Nanobody replacements at a helical site on a YCII-related protein

The site in question, on a YCII-related domain-containing protein from Sphingomonas sp. Leaf343, is largely helical and mixes nonpolar and aromatic side chains with carboxylates and arginine. A binder has to cover the greasy parts without stripping water from charged groups that it cannot pair. The binder here is a 118-residue nanobody. All structures and binding outcomes below come from computational prediction, not from measurement.

Target sequence: MDTYRNRTSGNIMKSYFCKYIPPRPDFFATMTPVETNVMSDRDAWQTTLLNHGLIAAHGSVDDADGRYDVVIYTVATYDDVRDVTAEDPLIRSGIGSYQIFDMPVLRTL

Starting nanobody: EVQLVESGGGLVQPGGSLRLSCTASGMISDIIVSGWYRQAPGNQRELAATILGKHIRKYADSVKGRFTISRDKNTVYLQMNSLKPEDTAVYYCHLFARGIGGSYQDYWGQGTQVTVSS

Modelled complex:
């Protein structure tokens, strides 16, 4: 258990399944130039978090009611994932929202 | 242009402590993610510690409980306690930050040597 402890906040990293919900169903097909620039910043931000192990995986989901994104964050607490999602450049710009679900166990190869 | 100045490396005996510092100079408006990577001879560079913003921290299993990352304004610290020979590596500071003009960019230090030897 020693390798799983975090010295400051409960010591165990968890996974959180998050849906990014765009502001409208056709957002990804109809982005304005401003939205496109924010999306470029978000792509760089997500790549960095992935490389630092704060995102375990992410991708887009095509759904009949509109495309949305899924991001699996690896942090210690719900307050942490709320703070991380608030730093998403889309969220900082007031574009879209997140739904956050507990996923305390993530299995991968 | 932004430059990272790293300091605090050196030679230390097993069980000792070192504190690495990384200060960003130049025009940075906001540091989003900070980290310390390390590279031992013959190995690939690995992420040892990361901090998102001011308080969300993640550590490699090999250093958890012994290393503490923190940030104060434009300076990122790595406190390394209970050092082991396996910690011998070049340590690189990494910042992901907004520069002038609002674009996000990666910045890297030149590396500082940490050697843990009897």
């Amino acid at each position: 258990m020693d390798t799983y402890r975090n010295r400051t906040s409960g010591n165990i990293m968890k996974s959180y399944f998050c849906k990014y919900i765009p502001p409208r169903p056709d957002f990804f097909a109809t982005m304005t130039p401003v939205e496109t620039n924010v999306m470029s910043d978000r792509d760089a931000w997500q790549t960095t978090l992935l490389n630092h192990g704060l995102i375990a995986a992410h991708g887009s989901v095509d759904d009949a009611d509109g495309r949305y994104d899924v991001v699996i964050y690896t942090v210690a607490t719900y307050d942490d994932v709320r703070d991380v999602t608030a730093e998403d450049p889309l969220i900082r710009s007031g574009i879209g929202s997140y739904q956050i679900f507990d996923m305390p166990v993530l299995r991968t190869l | 242009e932004v430059q990272l100045v790293e300091s605090g490396g050196g030679l230390v005996q097993p069980g000792g402590s070192l504190r690495l510092s990384c200060t960003a100079s130049g025009m940075i408006s906001d540091i989003i993610v900070s980290g310390w990577y390390r590279q031992a001879p013959g190995n690939q560079r690995e992420l040892a510690a990361t901090i998102l913003g001011k308080h969300i921290r993640k550590y490699a299993d090999s250093v958890k409980g012994r290393f503490t990352i923190s940030r104060d304004k434009n300076t990122v610290y790595l406190q390394m306690n209970s050092l082991k020979p396996e910690d011998t590596a070049v340590y690189y500071c990494h910042l992901f930050a907004r520069g002038i003009g609002g674009s996000y960019q990666d910045y890297w230090g030149q590396g500082t040597q940490v050697t843990v030897s009897s």

Residues are numbered sequentially along each chain, with no antibody numbering scheme. At the start, nanobody V33, Y37, L47, T50 and H94 surround target H52. CDR2 lies against target M13, L54, D80, D83 and V84, while CDR3 covers target D41, A44, W45, T48 and P89. Every replacement is in the nanobody, and each round is compared with the reference, the best design up to that point.

Round 1. D30Q+T50H+I56T+F96E alters all three CDRs. In the reference, D30 forms a salt bridge with target R92, T50 hydrogen-bonds to and rests against target H52, I56 touches target D80, and F96 covers target A44, W45 and T48. The variant ranks far worse. It has no reliable modelled pose, so its contacts cannot be read. A carboxylate in place of the F96 ring and a bulkier neighbour for target H52 are both plausible liabilities, but the four replacements cannot be separated.

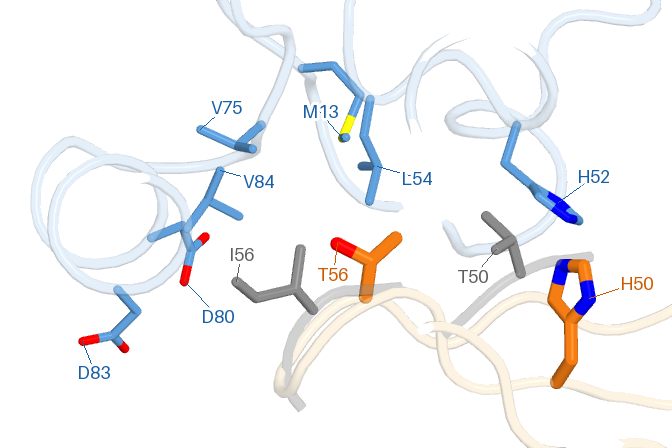
Close-up of I56T and T50H near target H52, L54, D80 and V84, with old side chains gray, new ones orange and target residues blue. Throughout, dashed lines are the polar contacts of just the one model drawn; the discussion ignores those that don't recur across predictions.

Round 2. D30A+V33S+F96T+S103N replaces the partner of target R92, the valine lying on target T48 and H52, the phenylalanine over target W45, and a serine that grazes target D41. This design is predicted to bind worse. Again the complex cannot be placed with confidence. Small hydroxyl side chains at 33 and 96 would leave less nonpolar surface against the target helix, which may matter, though the lost salt bridge could also contribute.

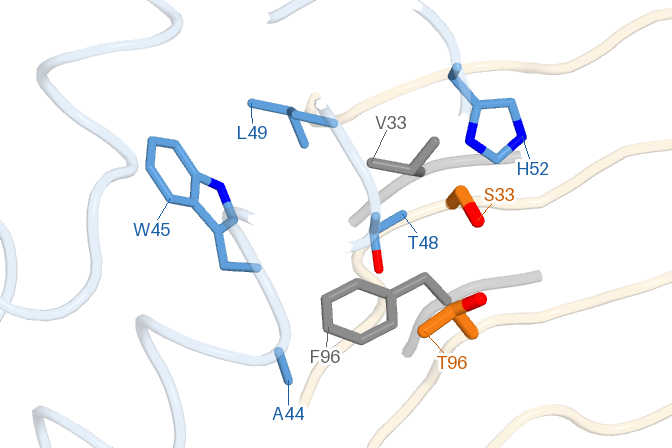
Close-up of V33S and F96T with target A44, W45, T48, L49 and H52.

Round 3. S34A removes a hydroxyl from a CDR1 residue that only brushes target H52. The replacement is predicted to be helpful and is carried forward. Alanine makes equally little contact, and nanobody Y104 stops packing against target W45, so the contacts do not explain the gain. Position 34 usually faces into a nanobody's core, where a methyl group may be more at home than a hydroxyl.

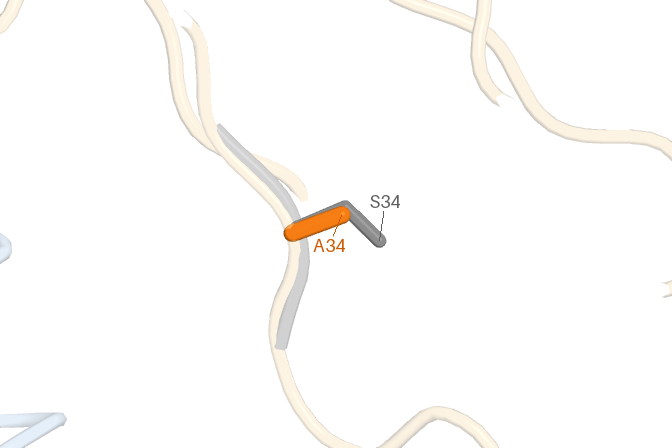
Close-up of S34A, with no target residue near enough to be drawn.

Round 4. I56V shortens the CDR2 side chain resting on target D80. The ranking is about the same, and the reference keeps isoleucine. Valine touches both target D80 and V84, while nanobody L52 loses its contact with target L54. The changes may offset each other, and either branched hydrophobic residue appears to fit.

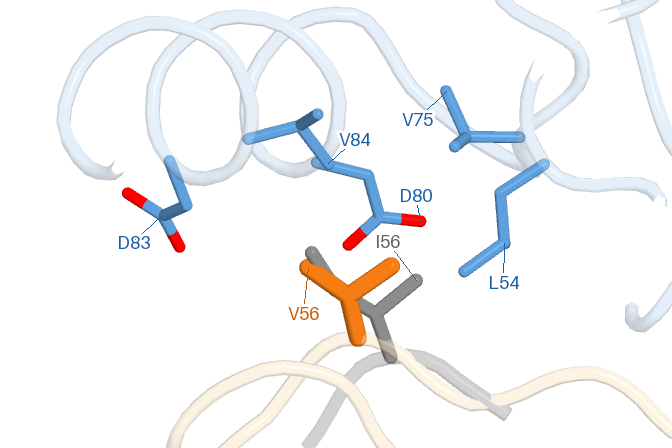
Close-up of I56V among target L54, V75, D80, D83 and V84.

Round 5. I32V trims a CDR1 residue at the fringe of target W45. The variant ranks better and becomes the reference. Valine remains marginal to W45, but over in CDR2, I56 now reaches target V75. A small adjustment in how the nanobody sits could be responsible, since the replaced residue gains no contact itself.

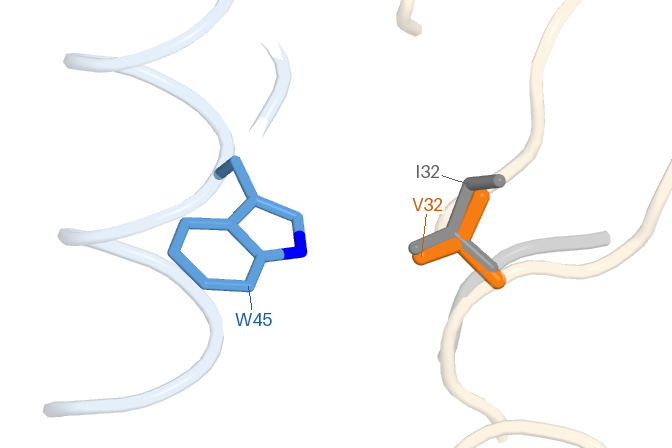
Close-up of I32V beside target W45.

Round 6. A97I enlarges a CDR3 residue that has no persistent contact with the target. Predicted binding improves, and isoleucine is retained. It makes no lasting contact either, and the contact between nanobody I56 and target V75 disappears, so that contact is not required for a better ranking. One possibility is that a β-branched residue steadies the loop between F96 and R98, both of which face the target.

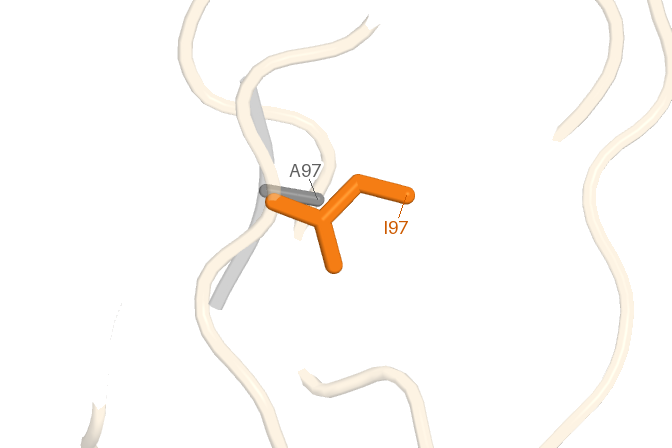
Close-up of A97I, with no target residue within drawing range.

Round 7. R98N replaces a CDR3 arginine that, in the current reference, forms a salt bridge with target E87 while lying near the like charge of target R92. The change is predicted to be harmful and is dropped. Asparagine only skims R92 and has no bridge to E87, although nanobody Y104 regains target W45. The ion pair seems to be worth more than relief from the neighbouring positive charge.

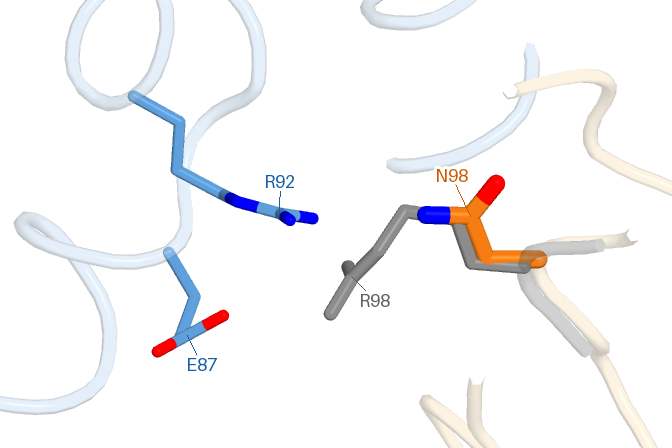
Close-up of R98N with target E87 and R92.

Round 8. R57I exchanges a charged CDR2 residue, in faint contact with target M13, for a hydrophobic one. It is predicted to be harmless, with no gain, so the reference stands. Isoleucine is just as peripheral to M13. The position probably contributes too little to the interface for its chemistry to matter much.

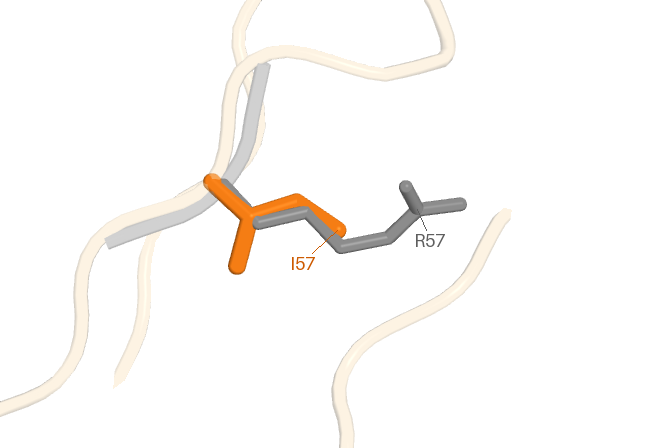
Close-up of R57I, with no target residue close enough to show.

Round 9. Y104H puts a smaller, more polar ring in place of the CDR3 tyrosine lying against target D41 and P89. The design ranks worse, and tyrosine stays. Histidine keeps touching D41 and adds hydrogen bonds to it, one involving backbone, but it leaves P89. Elsewhere, nanobody I56 and R98 pick up packing on target V75 and R92 respectively, and nanobody K58 loses target L54. Aromatic rings pack well against proline, and exposed hydrogen bonds, which compete with water, may not repay that loss.

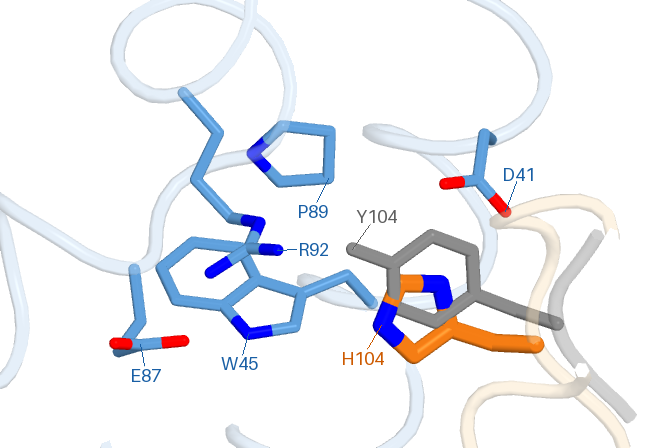
Close-up of Y104H with target D41, W45, E87, P89 and R92.

Round 10. I56V is tried on the updated reference, where the isoleucine still leans on target D80. Predicted binding is essentially unchanged, and the replacement is not kept. As in round 4, valine contacts target D80 and V84. Seeing this in two backgrounds suggests that the extra carbon of isoleucine matters little.

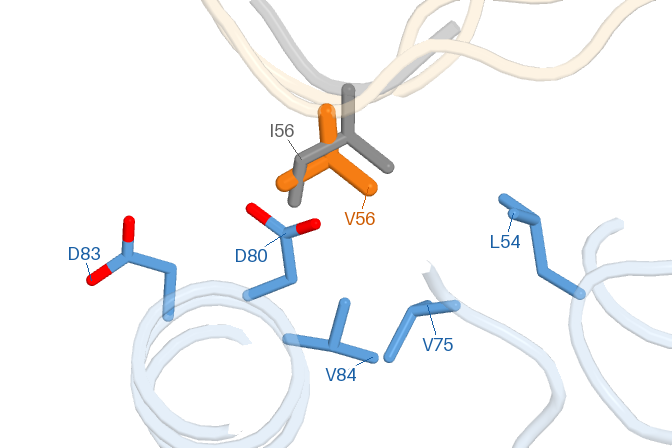
Close-up of I56V with target L54, V75, D80, D83 and V84.

Round 11. G101S adds a side chain at a CDR3 position with no regular target partner. The variant ranks level with the reference, which remains in place. Serine finds no partner either. The hydrogen bond from nanobody H55 to target D83 disappears without an evident penalty, hinting that it is not a major anchor.

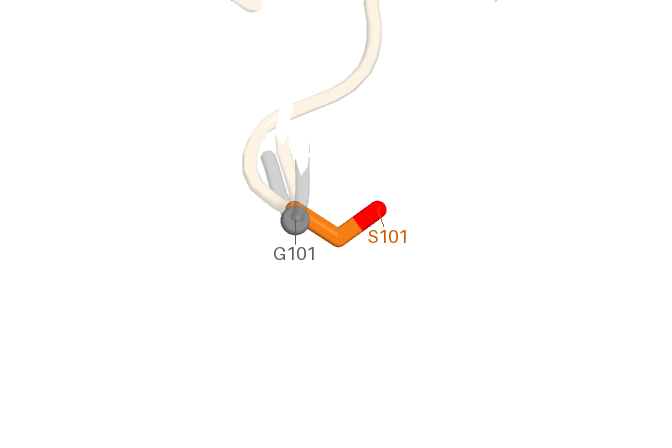
Close-up of G101S, with no target residue near enough to appear.

Round 12. H55Y+H94E+F96L+R98W changes four contact residues. H55 hydrogen-bonds to target D83, H94 both bonds to and packs against target H52, F96 spans target A44, W45 and T48, and R98 pairs with target E87. The combination is predicted to bind far worse. Y55 has no stable contact, E94 keeps a hydrogen bond to H52 but not the packing, and L96 holds W45 and T48 but not A44. W98 lies on target D41 with no bridge to E87, and nanobody Y104 regains W45. The accumulated losses probably explain the result, but none can be singled out.

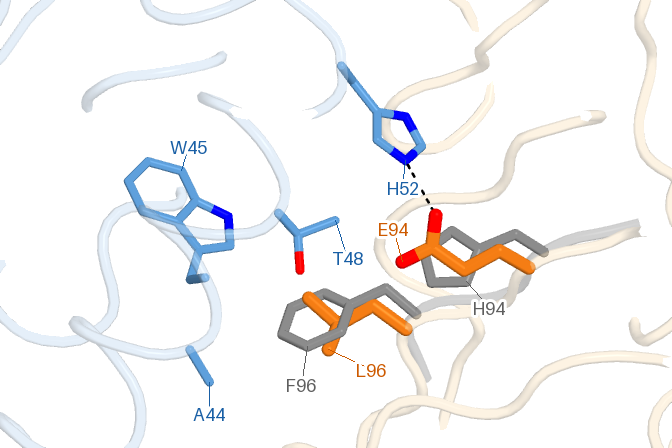
Close-up of F96L and H94E against target A44, W45, T48 and H52.

Round 13. K54E+I56V+R57I+Q105S combines three CDR2 replacements with one in CDR3. K54 and Q105 have no consistent target contact, I56 rests on target D80, and R57 grazes target M13. This set ranks better, and all four are carried forward. V56 now touches target V75, D80 and V84, and nanobody Y37 and T50 gain packing on target H52 and L54 respectively. E54 and S105 stay clear of the target, and I57 remains marginal. Because I56V and R57I are each neutral alone, the benefit may come from the other two replacements or from the combination, perhaps through closer seating of CDR2.

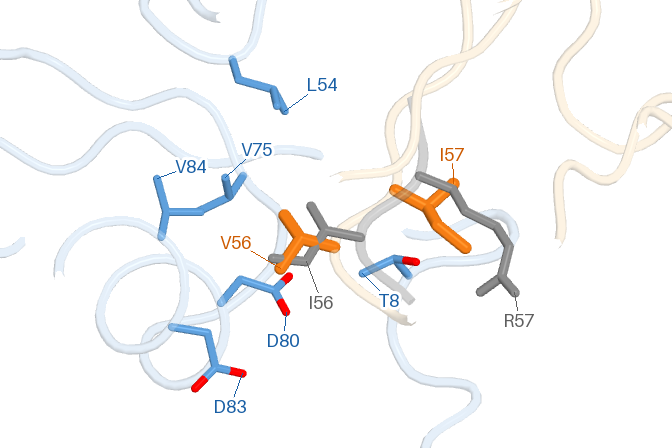
Close-up of I56V and R57I with target T8, L54, V75, D80, D83 and V84.

Round 14. L52Q+V56F+K58L+Y59H remodels CDR2. L52 nestles against target L49, L54 and V84, and V56 against target V75, D80 and V84. K58 runs along target M13, G53, L54 and T74, while Y59 has no steady partner. The variant ranks far below the reference. No dependable pose emerges. An amide in a hydrophobic cluster, a large ring in a space that fits valine, and the loss of lysine's long reach are all possible causes.

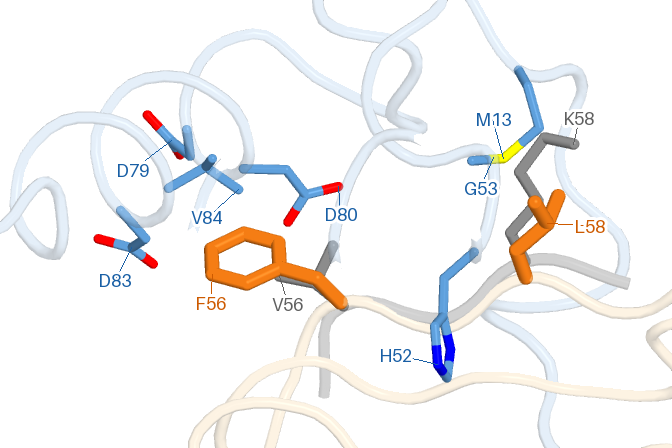
Close-up of V56F and K58L with target M13, H52, G53, D80 and V84.

Round 15. R98W, now alone, replaces the arginine that pairs with target E87 near target R92. It is predicted to be harmful, so arginine remains. Tryptophan settles on target D41 and nanobody Y104 regains target W45, while the salt bridge and the bond from nanobody H55 to target D83 are lost. Both a small polar residue and a large aromatic one rank worse at 98, which points to the charge pair as the useful feature. The drop is smaller than in round 12, suggesting that the other replacements there add to the harm.

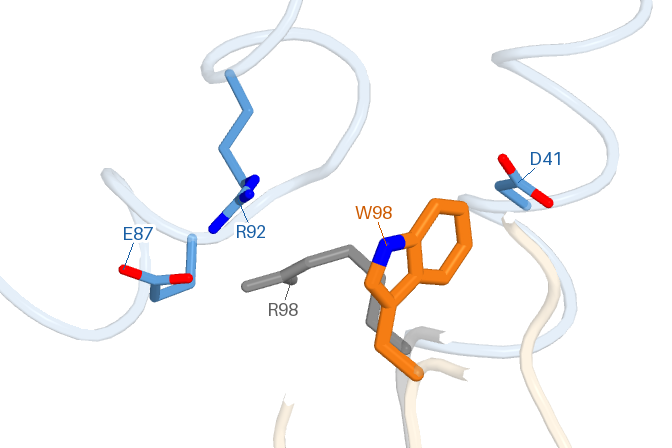
Close-up of R98W with target D41, E87 and R92.

Round 16. Y59H swaps one ring for another at a CDR2 position lacking any sustained target contact. The replacement is predicted to be harmless but no improvement, and it is not adopted. Histidine just reaches target S9. Nanobody K58 trades its packing on target G53 and L54 for a hydrogen bond to the G53 backbone, and nanobody Y37 loses its packing on target H52. This neutral result makes the other three replacements the likelier source of the drop in round 14.

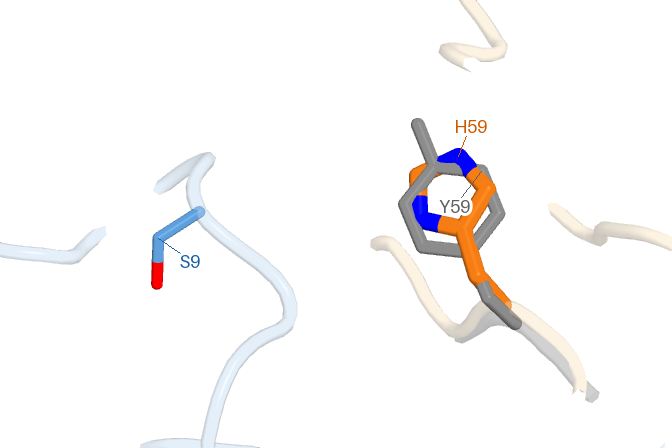
Close-up of Y59H near target S9.

Round 17. A34Y introduces a large aromatic side chain where alanine sits at the edge of target H52. Predicted binding is far worse, and alanine is kept. Tyrosine still hardly meets H52, and the one added contact is a hydrogen bond from nanobody D106 to target T48, so the contacts do not account for the drop. Together with round 3, this suggests a confined, nonpolar space within the nanobody, where tyrosine could displace the residues that surround H52.

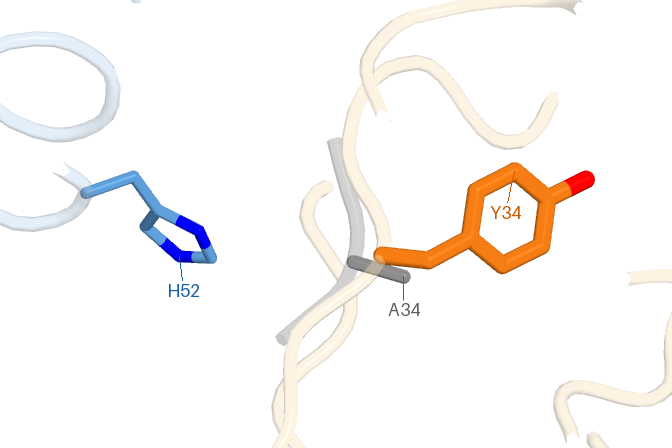
Close-up of A34Y with target H52.

The best design overall is the reference from round 13, which carries I32V+S34A+K54E+I56V+R57I+A97I+Q105S. It ranks far better than the start, and its interface is predicted with confidence.

Final nanobody: EVQLVESGGGLVQPGGSLRLSCTASGMISDIVVAGWYRQAPGNQRELAATILGEHVIKYADSVKGRFTISRDKNTVYLQMNSLKPEDTAVYYCHLFIRGIGGSYSDYWGQGTQVTVSS

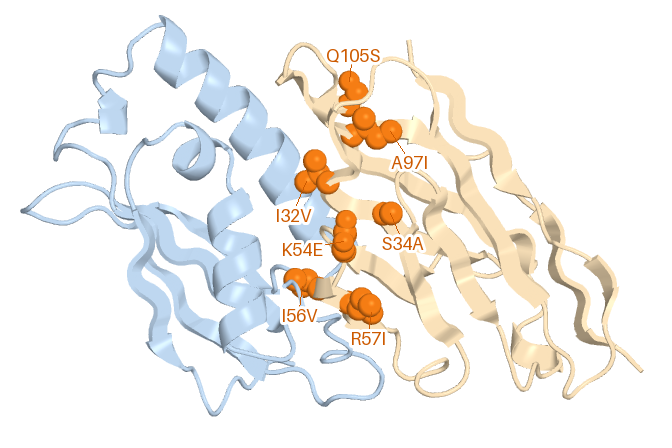
The whole final complex, with the target pale blue, the binder pale orange and the side chains that differ from the start as orange spheres.

For this target, the predictions favor a binder that encloses target H52, using nonpolar packing from V33, Y37 and L47 and both packing and hydrogen bonds from T50 and H94. They favor F96 over target A44, W45 and T48, and L52 against target L49, L54 and V84. A modest branched side chain suits position 56, with the long K58 lying along target M13, G53, L54 and T74. Support for 33, 50, 52, 58, 94 and 96 comes only from modelled contacts and combined replacements, and Y37 and L47 are never varied. Single replacements give firmer support for arginine at 98, paired with target E87, and for tyrosine at 104, against target D41 and P89.

Around these contacts, the predictions favor valine at 32, alanine at 34 and isoleucine at 97, none of which makes substantial target contact, and they tolerate the changes tried at 57, 59 and 101. They argue against a bulky ring at 34, giving up the charge pair at 98, trading the packing at 104 for hydrogen bonds, and replacing several of the main contact residues at once.